The target is a HicB family toxin-antitoxin protein from an Actinomycetes bacterium, possibly a single domain of it.

Target sequence: MAKFIVEVYRDGKWWMADIAKLDLLTQARRLADIEHAAREAIAVTLDVDSRDCEIEIRMRPISEIDVDTMRAEIRRVHEAASVLEREATVKSKELTQRLAQAGVPLRDIGTIIGFSHQRAHQLLER

Starting minibinder sequence: MSRRDRDRRSDPEFRADLIAMLDDLIRRGGDEGLIAQAEHALETGNVRLYRVVKHLYEEWRRQ

Predicted starting complex, target first:
Amino acid sequence: MAKFIVEVYRDGKWWMADIAKLDLLTQARRLADIEHAAREAIAVTLDVDSRDCEIEIRMRPISEIDVDTMRAEIRRVHEAASVLEREATVKSKELTQRLAQAGVPLRDIGTIIGFSHQRAHQLLER
Amino acid sequence: MSRRDRDRRSDPEFRADLIAMLDDLIRRGGDEGLIAQAEHALETGNVRLYRVVKHLYEEWRRQ
């Protein structure tokens, strides 16, 4: 299955999709439609099913705004936050287990950690 | 002959073809998206846009 790079850019009120490998240029009014427009243009040009087209969207800067780089940075920050959330869960599980071993009732463990009784029970499961 | 020269040499012919396709799309109640694409290709004179519009139009006519 061939993979095509689709360079997307804004031109006036239009979104443009340039598929240089095939010397194709197509268009859509809304950004949400540009991926479909690109697949359709490739499909009709190569006489293949659009579902068999693999594409990679790359955004050209918009008014010097490097959207792809800034989106990657946002993703990186989200991933770091996810790691910290997982670490907090591990620490909560450790505390829950130690308190349960010391005979603290589940409802009180939930109060200590700030989790619901049901959530504290889930942390004790293996 | 360069690719650019070939594309520009067909300019008068693809303009007439776009007008005919646009008239046919409007008369037969074609998709508004395809009509807008054809209008934009005509307005810009961009032969690369025309080629894709032509393919889409031919597929639409076959349906």

All structures and binding outcomes described here are computational predictions, not measurements.

The first trial combines Gln37Ile and Arg48Ala, and is flagged for a large predicted loss of affinity. In the starting binder, Gln37 in helix 2 rests against the target's Gln27, while Arg48 in helix 3 forms salt bridges with the target's Asp18 and Asp23 and hydrogen-bonds to the backbone of Leu24. Alanine offers neither the charge nor the reach for this. The variant cannot be placed reliably on the target, so its contacts are unknown, and the starting design remains the baseline.

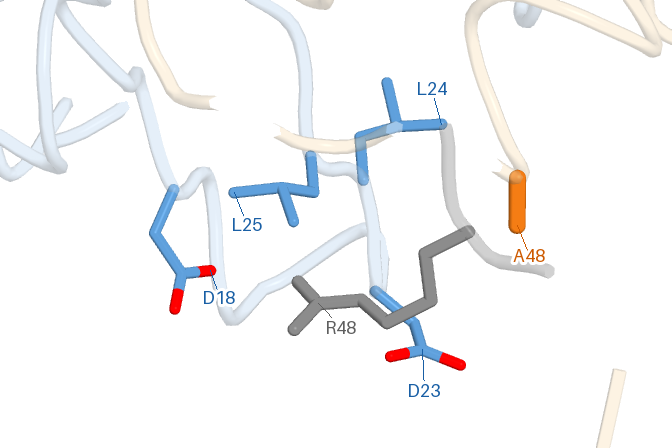
Arg48Ala, overlaid on the baseline pose near the target's Asp18, Asp23, Leu24 and Leu25, with the old side chain gray, the new one orange and target residues blue. Here and below, any dashes link polar atoms that lie close in one sampled model; the description keeps to bonds found in a majority of the models.

In the Gln37Met, Arg48Gln, Leu49Asp and Leu56Tyr variant, the predicted interaction is greatly weakened. Again no dependable pose emerges. Glutamine removes the positive charge at binder position 48, and aspartate puts a negative one where Leu49 lay against the target's Met16, Leu25, Thr26 and Gln27. Either could be costly, as could the bulkier tyrosine where Leu56 met the target's Glu40 and Val44.

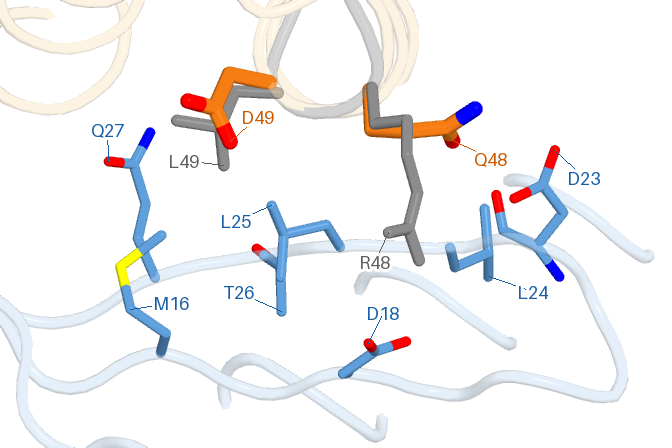
Leu49Asp and Arg48Gln, overlaid on the baseline pose near the target's Met16, Asp18 and Asp23 to Gln27.

The Arg3Glu, Arg4Leu and Gln37Arg form of the binder is predicted to grip the target more tightly, and becomes the baseline. In the N-terminal loop, Glu3 forms a salt bridge with the target's Arg60, and Leu4 settles against the target's Asp11 and Met16, where the arginines contributed little. The binder's Ser2 also gains a hydrogen bond to Asp11. The long side chain of Arg37 keeps the contact with the target's Gln27 and adds packing on Trp14, hydrogen bonds to Thr26 and the Gln27 backbone, and a salt bridge with Glu40. Any of the three mutations may contribute.

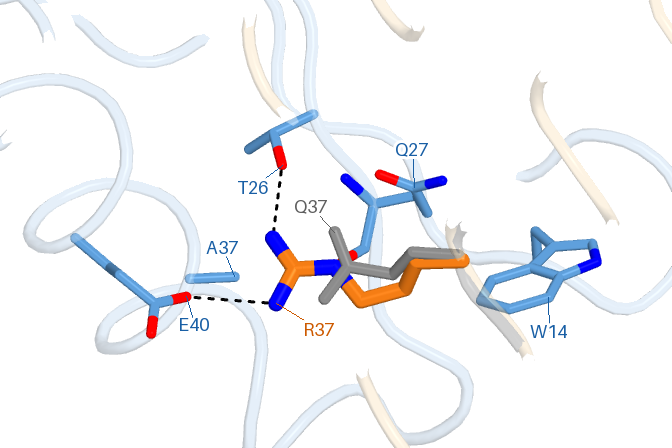
Gln37Arg among the target's Trp14, Thr26, Gln27 and Glu40.

The next pair, Ile19Glu and Glu59Arg, can be thought of as a predicted upgrade to binding, and both are carried forward. Binder position 19, in helix 1, has no lasting contact with the target in either form. Glu59 only grazed the target's Val44, whereas Arg59 lies along Val44 and Glu40 and forms a salt bridge with the latter. Reversing the charge beside an acidic target residue is the likelier explanation.

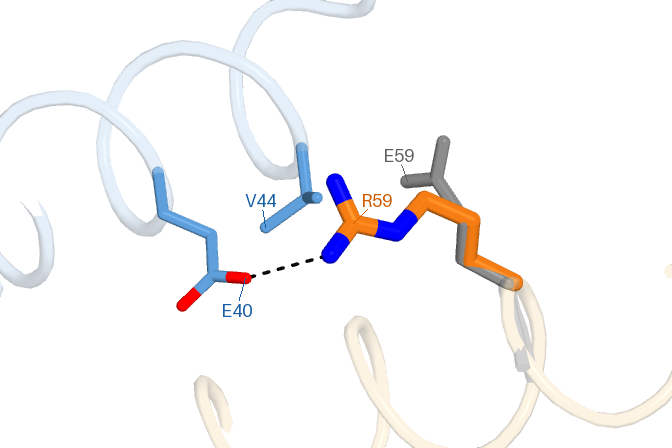
Glu59Arg beside the target's Glu40 and Val44.

Arg37His with Leu49Ile raises a flag for a large loss of predicted affinity. His37 still touches the target's Gln27, but, being shorter and mostly uncharged, it gives up the arginine's hydrogen bonds, its Glu40 salt bridge and its Trp14 contact. Ile49 keeps the target's Met16 and Leu25 but loses Thr26. The binder's Arg48 also loses its salt bridge to the target's Asp23, so the disturbance extends beyond the mutated sites.

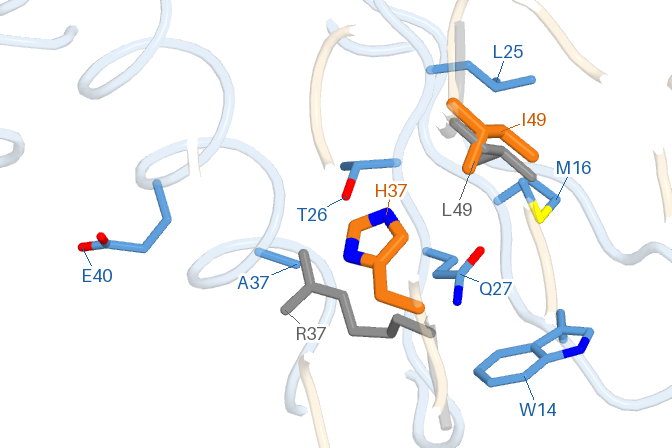
Arg37His and Leu49Ile with the target's Trp14, Met16, Leu25 to Gln27 and Glu40.

With Arg37Thr and Arg48Ile, the modelled interaction is much weaker. No trustworthy pose is found. Both mutations replace a long, positive side chain with a short, branched, neutral one, which presumably leaves the target's Glu40, Asp18 and Asp23 without those binder partners.

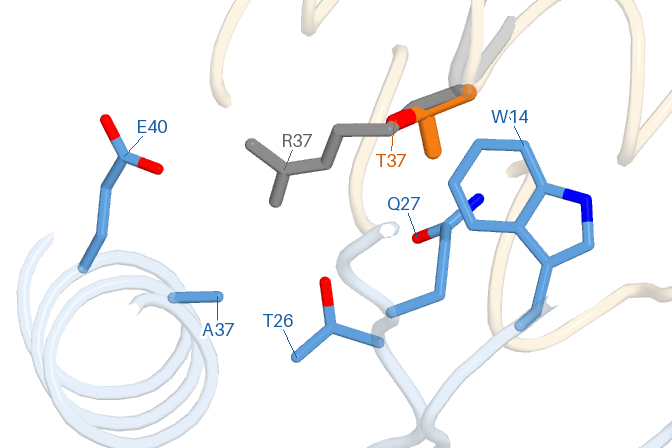
Arg37Thr, overlaid on the baseline pose near the target's Trp14, Thr26, Gln27 and Glu40.

A binder carrying Arg8Pro, Arg37Phe, Val52Thr and His55Arg is expected to hold the target less tightly. Phe37 lies against the target's Thr26 and Gln27, but its ring cannot reproduce the arginine's polar bonds. Thr52 trades the target's Ala41 for Leu24 and a hydrogen bond to the Leu25 backbone, and Arg55 adds a hydrogen bond to the target's Thr45. Pro8 makes no lasting contact, although the binder's nearby Ser2 and Glu3 lose theirs. The losses appear to outweigh what helix 3 gains.

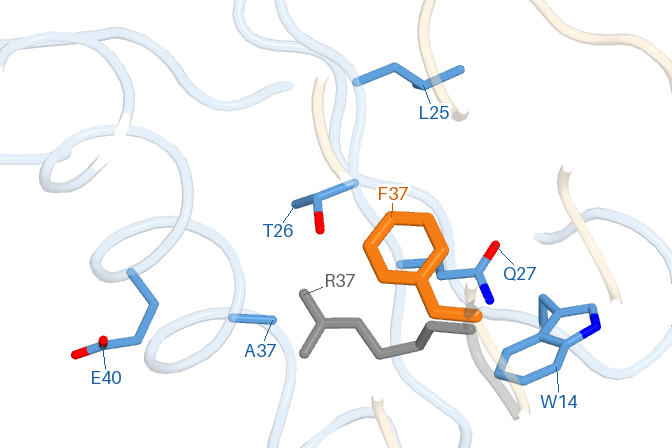
Arg37Phe near the target's Trp14, Thr26, Gln27 and Glu40.

Ala36Gly with Asn46Asp amounts to a neutral change for predicted binding, and the baseline is kept. Without the alanine methyl group, binder position 36 only brushes the target's Trp14, while position 46 stays at the fringe of the target's Leu25. The N-terminal loop also loses its contacts with the target's Asp11 and Arg60, which suggests that these are not individually essential.

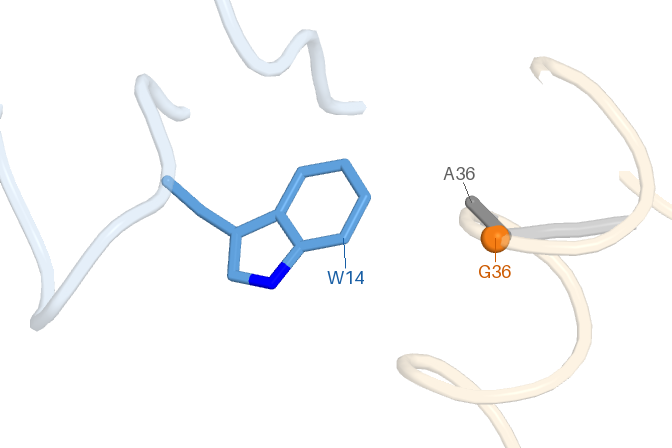
Ala36Gly beside the target's Trp14.

The combination of Glu3Asn, Leu4Val and Arg48Ala is flagged for a steep fall in predicted affinity. Ala48 still touches the target's Leu25, but the salt bridges to Asp18 and Asp23 are gone, and neither Asn3 nor Val4 holds on to the target. Since the previous trial shed several loop contacts at no evident cost, the loss of Arg48 is the stronger suspect.

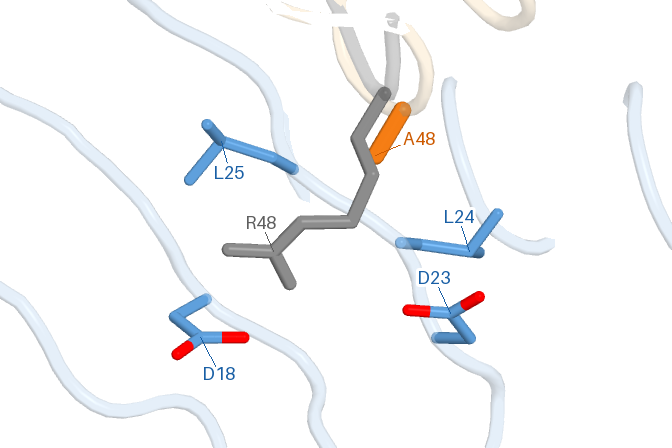
Arg48Ala facing the target's Asp18, Asp23, Leu24 and Leu25.

In the Glu3Ile, Leu49Met and Arg51Lys variant, the predicted interaction is essentially preserved, and the baseline stands. Flexible, hydrophobic Met49 still covers the target's Met16 and Leu25, though not Thr26. Lys51 retains the salt bridge to the target's Asp23 and adds a hydrogen bond to its backbone and contact with Leu24. Ile3 loses the target's Arg60 and the loop disengages, a loss that new helix 3 contacts around the target's Leu24 may offset.

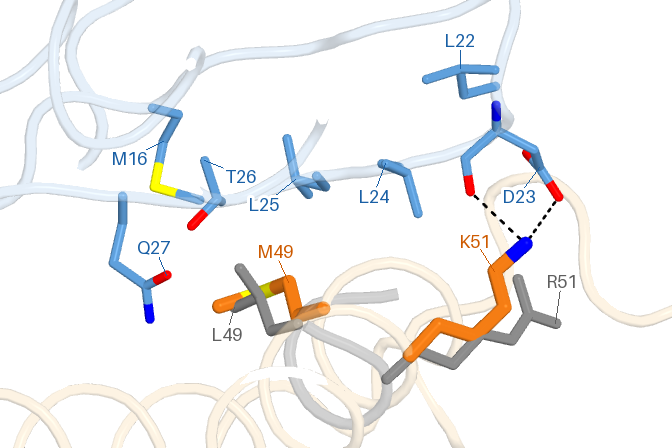
Leu49Met and Arg51Lys along the target's Met16 and Leu22 to Gln27.

The Glu3Leu, Leu4Arg and His40Ser form is predicted to bind less tightly. Leu3 cannot pair with the target's Arg60, and Arg4 abandons the target's Asp11 and Met16 to sit near Arg60, where like charges would repel. In helix 2, the smaller Ser40 keeps the target's Trp14 and the hydrogen bond to Gln27, but no longer reaches Met16. Repulsion and thinner packing are both plausible causes.

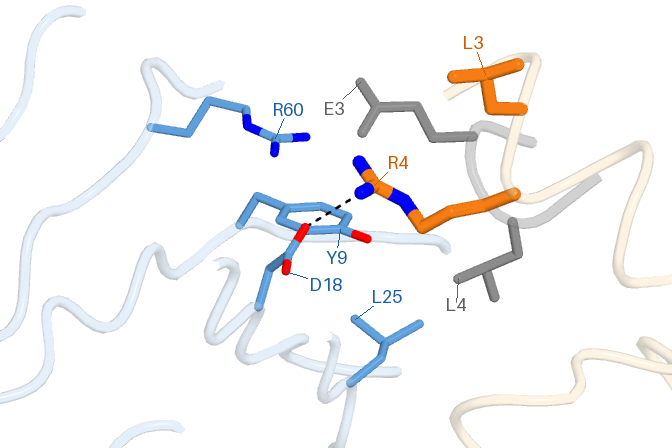
Leu4Arg and Glu3Leu near the target's Tyr9, Asp18, Leu25 and Arg60, with the baseline binder overlaid on the new pose.

Ala36Glu with Arg37Phe is best read as a major downgrade to predicted binding. Glu36 keeps the contact with the target's Trp14 and gains a salt bridge to Arg29. Phe37, as before, retains only packing against the target's Thr26 and Gln27, and the binder's Leu56 and Arg59 no longer lie against the target's Glu40. The new salt bridge apparently cannot make up for the network around Arg37.

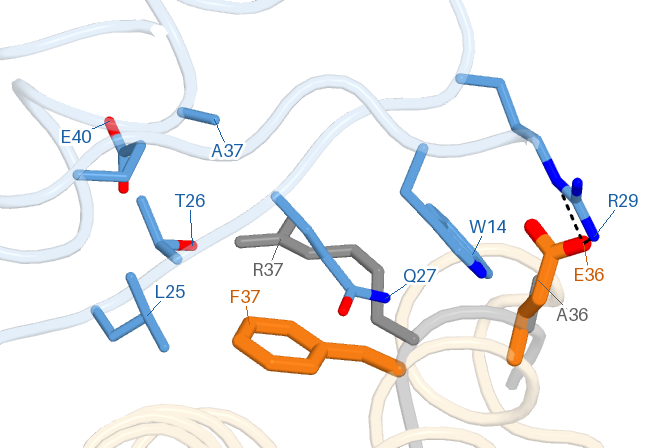
Arg37Phe and Ala36Glu with the target's Trp14, Thr26, Gln27, Arg29 and Glu40.

Glu3Asp, Leu49Phe and Arg59Met together are flagged for a large predicted affinity loss. The pose is too uncertain to read contacts from. A rigid phenyl ring may fit poorly against the target's Met16, Leu25 and Thr26, where leucine and methionine were accommodated, and Met59 cannot form a salt bridge with the target's Glu40. Asp3 keeps its charge but has less reach.

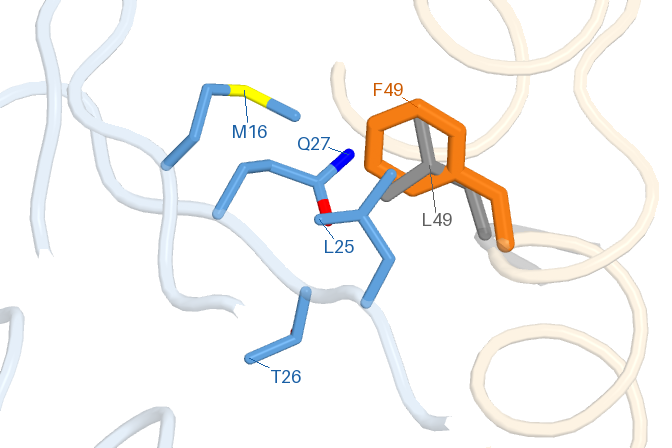
Leu49Phe near the target's Met16, Leu25, Thr26 and Gln27.

In the Arg9Lys, Gly30Ala, Val52Leu and His55Arg variant, the modelled interaction is strengthened, and all four mutations enter the baseline. The binder's Lys9 and Ala30 lie in loops without lasting target contact. Leu52 keeps the target's Ala41 and, being longer than valine, also reaches Thr26. Arg55 keeps the target's Val44 and adds packing and a hydrogen bond at Thr45. Fuller coverage by helix 3 probably explains the gain. His55Arg also appeared in an earlier, weaker variant, where the loss of Arg37 may have masked any benefit.

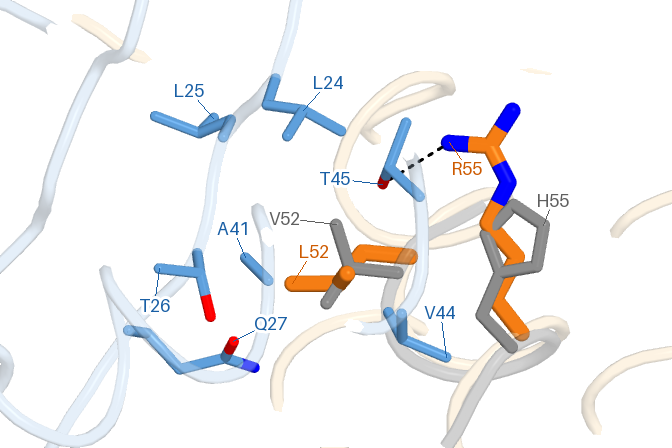
Val52Leu and His55Arg with the target's Thr26, Ala41, Val44 and Thr45.

With Asp7Met and Asn46Val, the binder is expected to grip more tightly, and this variant becomes the baseline. Asp7 hardly met the target's Leu25, whereas Met7 rests against it, a better chemical match for an aliphatic surface. Val46, like the asparagine it replaces, only skims the same residue. The contacts point to Met7, although the two mutations are not tested apart.

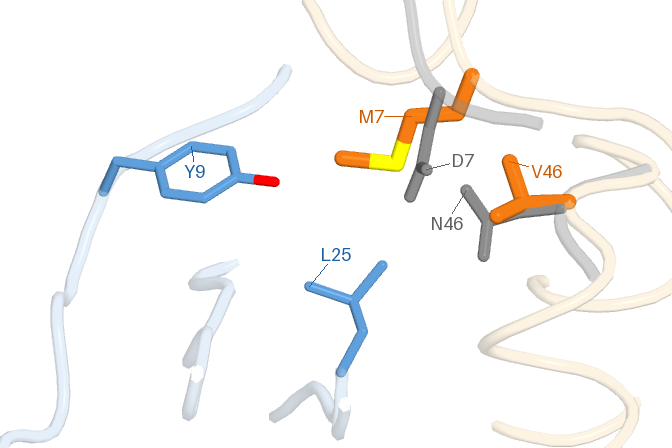
Asp7Met and Asn46Val near the target's Tyr9 and Leu25.

Leu4Arg and Met7Asp, which restore two starting residues, count as a downgrade to predicted binding. Neither charged side chain keeps its predecessor's contacts with the target's Asp11, Met16 or Leu25. The binder's Ser2 and Glu3 also let go of the target's Asp11 and Tyr9. This supports the inference that the hydrophobic side chains help hold the loop against the target.

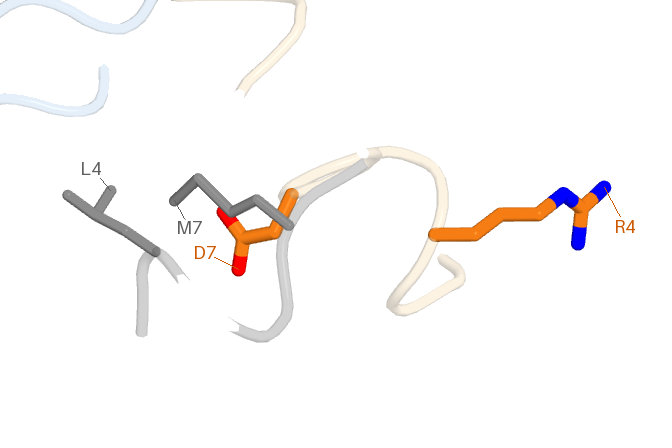
Leu4Arg and Met7Asp, with the baseline binder overlaid on the new pose and no target residue near enough to draw.

The set Ala36Leu, Arg37Leu and Leu56Val draws a flag for a large drop in predicted affinity. Leu36 touches the target's Trp14 as alanine did, and Val56 shifts from the target's Glu40 to Val44. Leu37 retains only packing on the target's Gln27, and the N-terminal loop loses part of its hold. The missing polar bonds at position 37 are again the most likely cause.

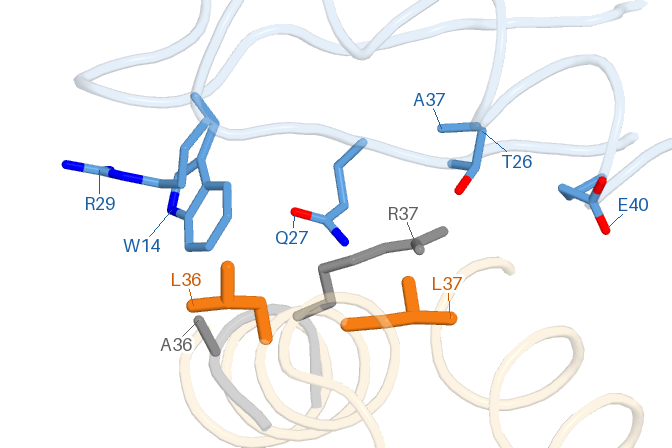
Arg37Leu and Ala36Leu with the target's Trp14, Thr26, Gln27, Arg29 and Glu40.

In the Glu3Tyr, Arg37His and His40Asn variant, the computed interaction is severely weakened. Tyr3 loses the target's Tyr9, Asp11 and Arg60, and the binder's Ser2 and Leu4 detach with it. His37 scarcely reaches the target's Thr26 and Glu40. Asn40 keeps the target's Trp14 and hydrogen-bonds through its backbone to Gln27, but loses Met16. With the loop and helix 2 both affected, the cost cannot be assigned to one mutation.

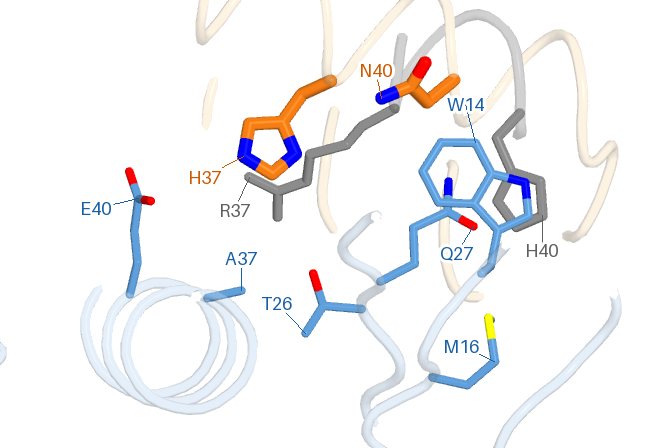
Arg37His and His40Asn with the target's Trp14, Met16, Thr26, Gln27 and Glu40.

The Met7Tyr and Ala41Ser form of the binder is predicted to hold less tightly. Tyr7 fails to keep methionine's contact with the target's Leu25, perhaps because the rigid ring cannot adapt to that surface. Ser41 gains a hydrogen bond to the target's Gln27, which the binder's Ala41 only grazed, but the pair still falls short of the baseline.

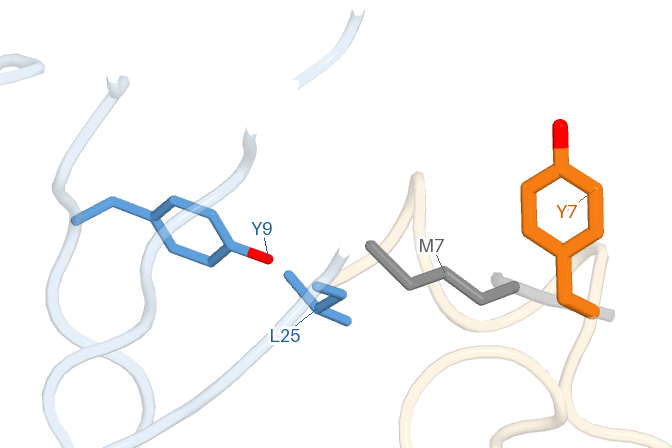
Met7Tyr near the target's Tyr9 and Leu25.

The best design overall is therefore the baseline established by Asp7Met and Asn46Val. It also carries Arg3Glu, Arg4Leu, Arg9Lys, Ile19Glu, Gly30Ala, Gln37Arg, Val52Leu, His55Arg and Glu59Arg. Its interface is modelled with confidence, and it is predicted to bind far better than the starting design.

Final sequence: MSELDRMRKSDPEFRADLEAMLDDLIRRGADEGLIARAEHALETGVVRLYRLVKRLYERWRRQ

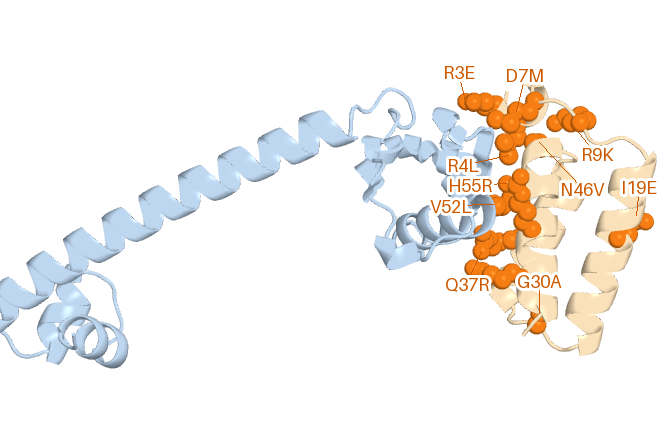
The final complex, with the target pale blue, the binder pale orange and side chains that differ from the start shown as orange spheres.

Against this target, the predictions favor long, positive side chains at binder positions 37 and 48. Arg37 links the target's Trp14, Thr26, Gln27 and Glu40, and Arg48 pairs with the target's Asp18 and Asp23. Every variant that replaces either arginine fares worse, although always alongside other mutations. Arginine is also favored at position 59, facing the target's Glu40, and at 55, over Val44 and Thr45.

Between these polar anchors, the predictions favor aliphatic packing: Leu49, or possibly methionine, on the target's Met16 and Leu25, and Leu52 across its Thr26 and Ala41. The binder's His40 and Ala36 cover the target's Trp14, and its Leu56 rests on Glu40. The N-terminal loop adds a more dispensable hold, with Leu4 and Met7 on the target's Met16 and Leu25, and Glu3 opposite its Arg60. The changes to avoid are neutral replacements for Arg37 or Arg48 and, more tentatively, charged, aromatic or β-branched residues at position 49, smaller residues at 40, arginine at 4, and aspartate or tyrosine at 7.